Student: The site on glycine cleavage system H protein from Plasmodiophora brassicae mixes greasy side chains with acids and a lysine. How does a binder cover the greasy parts without burying those charges unpartnered?

The target is: MATMLTQRARFAMRAMTASRAWASTKLFTESHEWVDNDNRVGISDFAQSELGDIVYIDLPDVGAKFKKGAVFGSVESVKAASDVYMPVSGEVVEVNDDAKSNPAIVNEDAEGKGWMLKIKADDDAEREKLLNADAYKSHVEK

The starting minibinder is: SREAALKMLGYVRQILEKKFGEDEELRELIRERFREMFELAREEPDIPEAFRELFKRIQELYRELEELRREKQ

Tutor: It lays helices 1 and 3 across the site, offering both nonpolar and polar side chains. Every structure and binding change here is computed, not measured.

Student: Step 1 puts Y to I at position 11 and I to F at position 15. In helix 1, Y11 rests on target V55, and I15 on target D53 and V78. Is this an upgrade?

Tutor: No, a predicted downgrade. The binder sits differently, and neither new residue keeps steady contact. Swapping where the ring and branched side chain sit may spoil the fit.

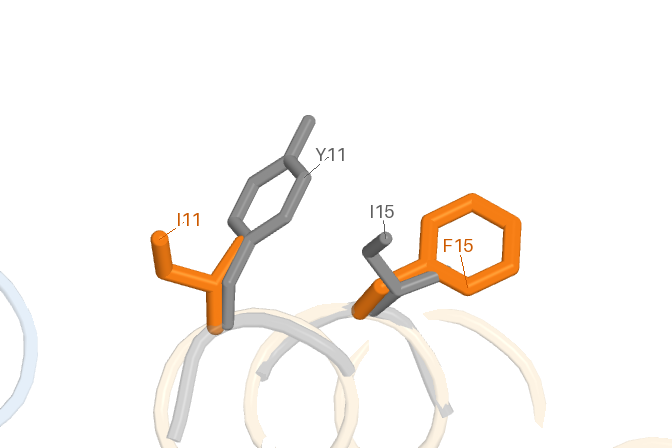
Y to I at position 11 and I to F at position 15, with the old binder overlaid on the new pose, old side chains gray, new ones orange, and no target residues (otherwise blue) near enough to draw. Each close-up shows one of several predicted models, with close polar atoms joined by dashes; the discussion ignores those that don't recur across predictions.

Student: Step 2 tries F to Y at position 51 and F to M at position 55. Both helix 3 rings touch target Y56, and F55 also meets target E76. Would predicted binding rise or fall?

Tutor: Fall, most likely. The pose changes and both positions lose dependable contact. The added hydroxyl, the missing ring, or both could be responsible.

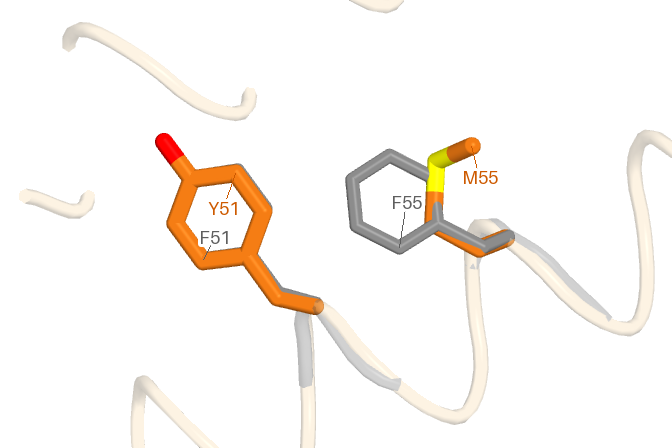
F to Y at position 51 and F to M at position 55, with the old binder overlaid on the new pose and no target residue nearby.

Student: Step 3 makes V to W at position 12 and Q to L at position 59. V12 touches target V55. Q59 hydrogen-bonds to target E76 and the S77 and A80 backbone, and lies against K79 and A80. Would this hurt the grip?

Tutor: Yes, it is expected to weaken binding. The binder shifts, and neither replacement engages steadily. Tryptophan may be too bulky, and leucine cannot make those hydrogen bonds.

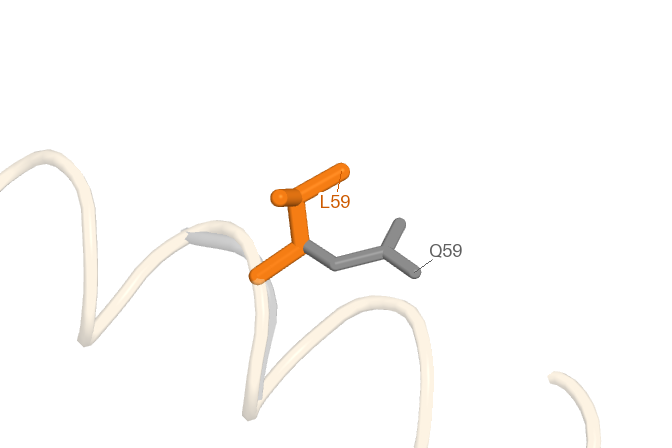
Q to L at position 59, with the old binder overlaid on the new pose and no target residue nearby.

Student: Step 4 combines K to P at position 19, whose lysine forms a salt bridge with target D53, and F to L at position 55, over target Y56 and E76. Would ordering it give me a better binder?

Tutor: No, a far worse one by prediction, with no reliable placement. Proline removes the charge and can disrupt helix 1, while leucine offers less surface; either could contribute.

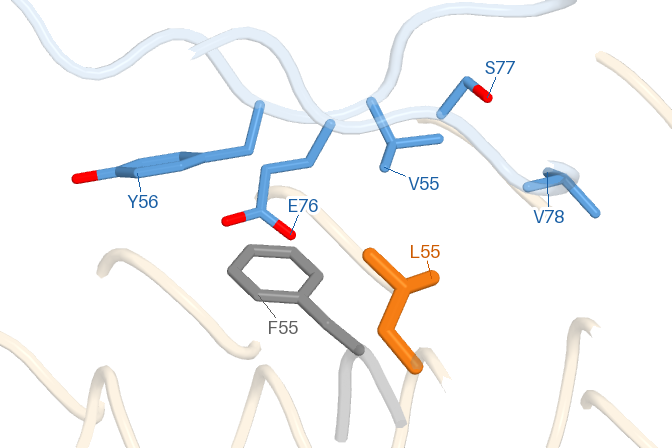
F to L at position 55, with target V55, Y56, E76, S77 and V78.

Student: Step 5 has M to F at position 8, which touches target V55, and F to W at position 55, against target Y56 and E76. Does this or the running best bind more tightly?

Tutor: The running best, by a wide predicted margin. The variant docks differently, with neither ring holding contact. Enlarging both residues may crowd the interface.

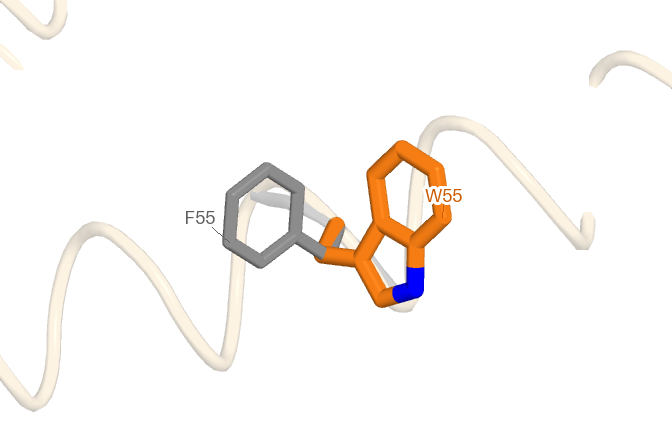
F to W at position 55, with the old binder overlaid on the new pose and no target residue nearby.

Student: Step 6 brings Y to E at position 11 and K to S at position 19, replacing the partners of target V55 and D53. Is binding enhanced?

Tutor: No, it is predicted to be greatly diminished, and the pose is uncertain. Plausibly a charge suits the valine poorly, while serine cannot replace the salt bridge.

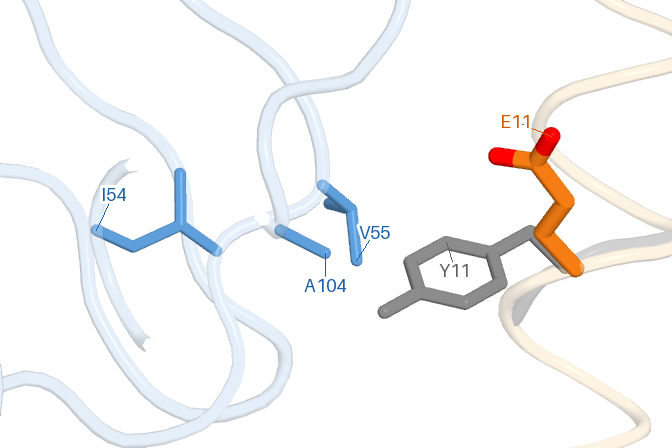
Y to E at position 11, overlaid on the earlier pose, with target I54, V55 and A104.

Student: Step 7 is Q to H at position 59, where glutamine hydrogen-bonds to target E76 and the S77–A80 stretch of backbone. An upgrade?

Tutor: Yes, a predicted upgrade, and it becomes the running best. H59 keeps the hydrogen bond to target S77 and the packing on K79 and A80, but drops the bonds to E76 and A80. Binder K7 gains a hydrogen bond to the target S101 backbone. A rigid, polar ring may fit this edge more snugly.

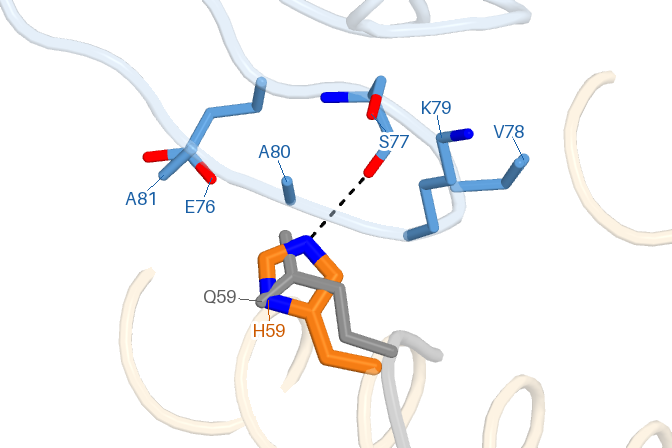
Q to H at position 59, with target E76, S77, V78, K79, A80 and A81.

Student: Step 8 makes L to R at position 16, K to G at position 19 and F to L at position 55. In the running best, L16 only grazes target V78, K19 just brushes D53, and F55 covers Y56 and E76. Would binding rise or fall?

Tutor: Fall steeply, most likely, and no trustworthy pose emerges. Arginine brings charge near a valine, glycine tends to loosen helices, and leucine removes a ring. Their effects cannot be separated here.

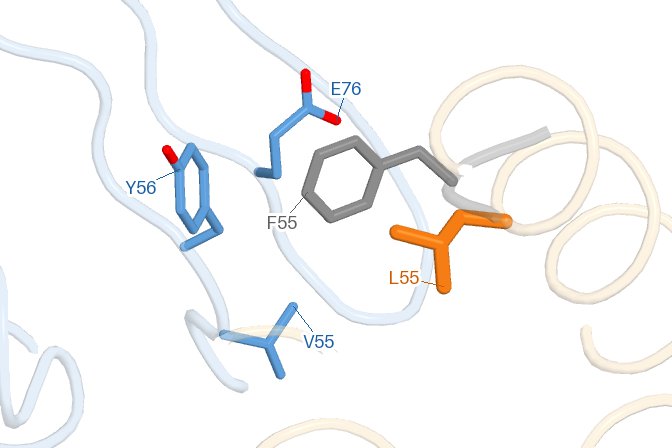
F to L at position 55, overlaid on the earlier pose, with target V55, Y56 and E76.

Student: Step 9 has K to E at position 7, V to T at position 12 and H to R at position 59. K7 bonds to target S101, V12 touches V55, and H59 meets S77, K79 and A80. Would the grip suffer?

Tutor: No, predicted binding holds steady, so the running best stays. T12 still touches target V55, and R59 trades the S77 bond for a salt bridge with target E76, retaining its packing. E7 loses contact, and binder I15 leaves target V78. Gains and losses may cancel.

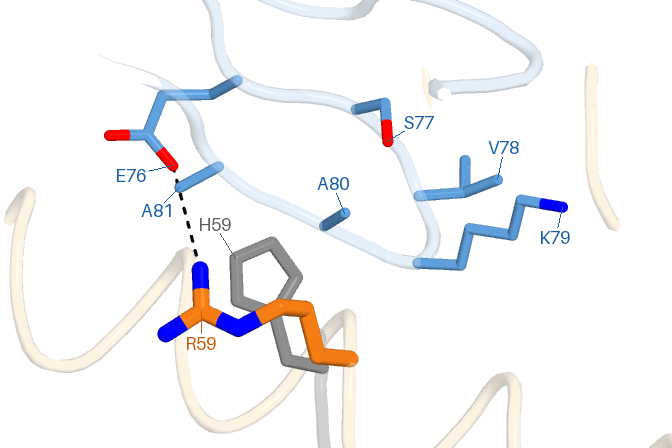
H to R at position 59, with target E76, S77, V78, K79, A80 and A81.

Student: Step 10 is F to L at position 55 alone, replacing the ring on target Y56 and E76. Would ordering this get me a better binder?

Tutor: No, a far worse one is predicted. Leucine touches the same residues, so the contacts don't explain it; the broad aromatic face probably fits better. This substitution may also account for much of the loss in steps 4 and 8.

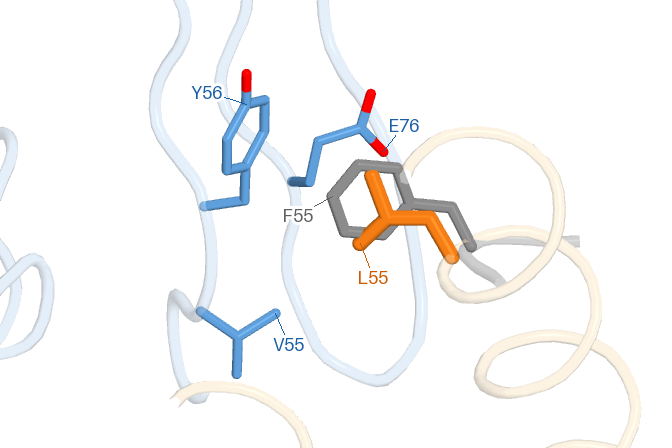
F to L at position 55, with target V55, Y56 and E76.

Student: Step 11 is F to L at position 51, which also leans on target Y56. Which binds more tightly, this or the running best?

Tutor: Neither; they look equivalent in the prediction, and F51 stays. Leucine still reaches target Y56, suggesting that nonpolar bulk suffices here.

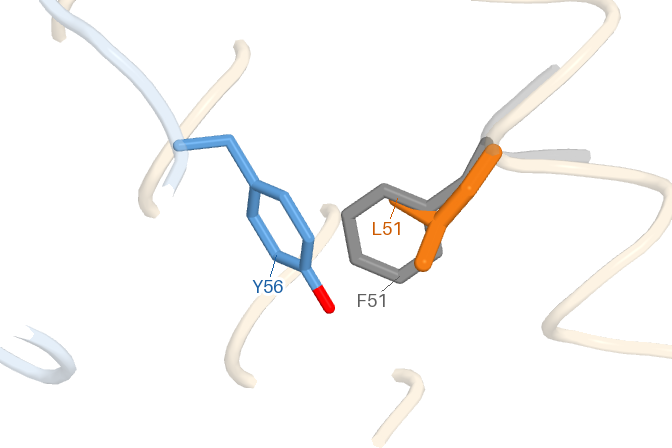
F to L at position 51, with target Y56.

Student: Step 12 introduces G to E at position 10 and Q to E at position 14. Neither helix 1 residue steadily touches the target. Is binding enhanced?

Tutor: Yes, enhanced in the prediction, and both are carried forward. Neither glutamate makes steady contact, so the interface offers no direct explanation. Replacing glycine may stiffen the helix, though neither substitution is tested alone.

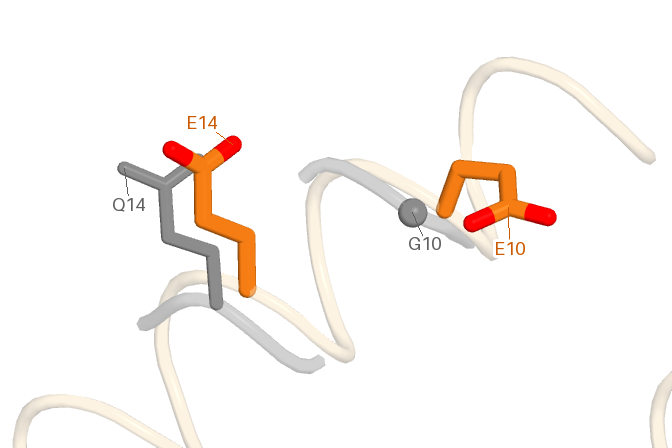
G to E at position 10 and Q to E at position 14, with no target residue nearby.

Student: Step 13 applies F to Y at position 51 and F to M at position 55 to the new running best, where the rings share target Y56 and F55 touches E76. Is it an upgrade?

Tutor: No, a predicted downgrade. Y51 stays on target Y56, but M55 lies on target V55 and E76 instead. Binder K7 loses its bond to target S101, and binder K19 its salt bridge with D53. Losing the ring at 55 is a plausible cause, given step 10.

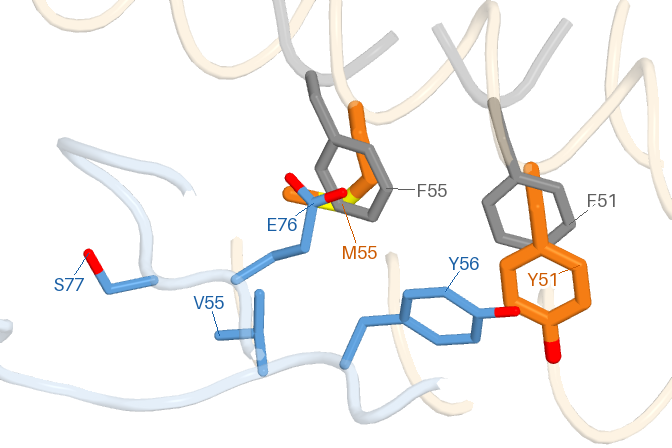
F to Y at position 51 and F to M at position 55, with target V55, Y56, E76 and S77.

Student: Step 14 pairs I to L at position 15 with K to L at position 19. I15 touches target D53 and V78, and K19 pairs with D53. Would binding rise or fall?

Tutor: Fall, most likely. L15 keeps target D53 but misses V78, L19 scarcely reaches D53, and binder K7 loses its hydrogen bond. An aspartate left among greasy neighbours without a countercharge is probably costly.

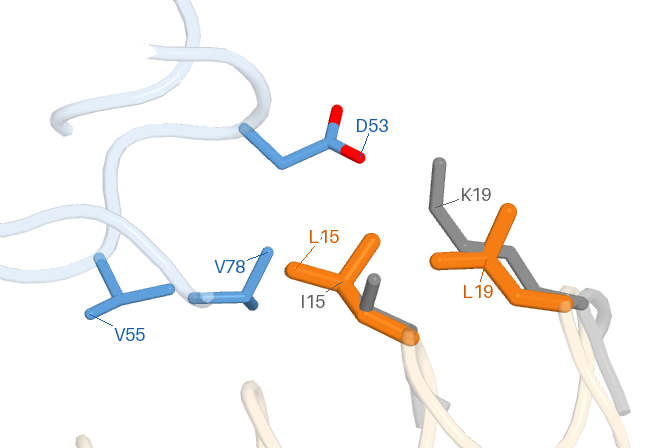
I to L at position 15 and K to L at position 19, with target D53, V55 and V78.

Student: Step 15 is M to F at position 8 alone, where methionine rests on target V55. Would that hurt the grip?

Tutor: Yes, predicted binding weakens sharply. F8 still touches target V55, and binder L16 gains V78, but binder K7, I15 and F51 lose target S101, V78 and Y56, respectively. The rigid ring seems to lever the interface out of place where flexible methionine fits.

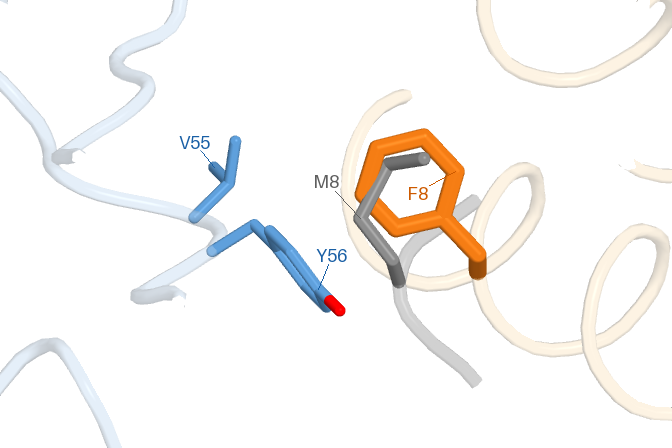
M to F at position 8, with target V55 and Y56.

Student: Step 16 makes F to R at position 51, beside target Y56, and Y to R at position 62, which lies on target V78 and K79. Would ordering it give me a better binder?

Tutor: No, it is expected to be much worse. Yet the packing persists, R51 adds a hydrogen bond to target Y56, and binder F55 gains target V55. The contacts don't explain the drop; burying charge, or placing it near target K79, might.

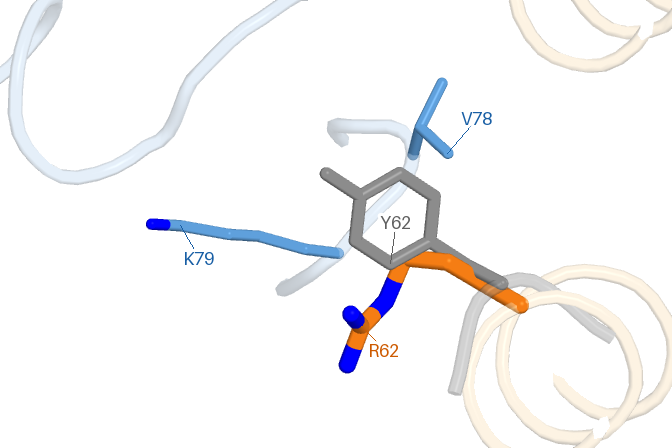
Y to R at position 62, with target V78 and K79.

Student: Step 17 has Y to F at position 11, F to I at position 34 and R to Q at position 69. Y11 rests on target V55; F34 in helix 2 and R69 in helix 3 have no steady target contact. Does this or the running best bind more tightly?

Tutor: This variant, by prediction, and all three substitutions are kept. F11 touches target P103 as well as V55, and binder M8 gains target Y56. I34 and Q69 remain off the interface. Shedding the hydroxyl may let the ring settle against the proline, but no substitution can take sole credit.

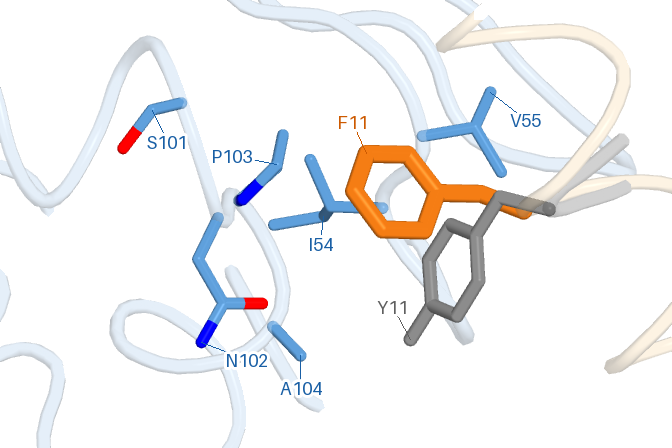
Y to F at position 11, with target I54, V55, S101, N102, P103 and A104.

Student: Which design is best overall, and what does this target want?

Tutor: The step 17 design, with E10, F11, E14, I34, H59 and Q69. It is predicted to bind far better than the start, with a confidently modelled interface.

Its sequence is: SREAALKMLEFVREILEKKFGEDEELRELIRERIREMFELAREEPDIPEAFRELFKRIHELYRELEELQREKQ

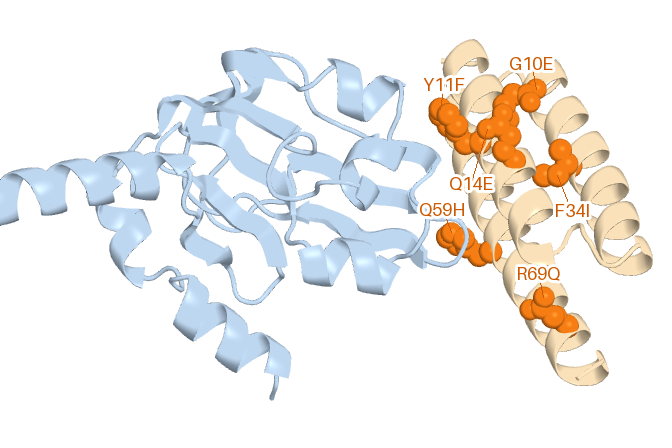
The final complex, with the target pale blue, the binder pale orange and side chains differing from the start as orange spheres.

Tutor: The predictions favor closely fitted nonpolar side chains over target V55, Y56 and V78. On binder helix 1, that means flexible M8, aromatic F11, small V12, and I15 and L16 against target V78. On helix 3, it means F55, phenylalanine or leucine at 51, and I58 and Y62 over target V78, though I58 is never varied.

At the edges, they favor binder K19 beside target D53 and a polar residue at 59, with histidine ahead of glutamine. Binder K7 reaches the target S101 backbone but may be dispensable.

They argue against phenylalanine at binder position 8 and leucine at 55. With less certainty, since these come in combinations, they disfavor removing K19, enlarging 12 or 55, and putting charges at 11, 51 or 62.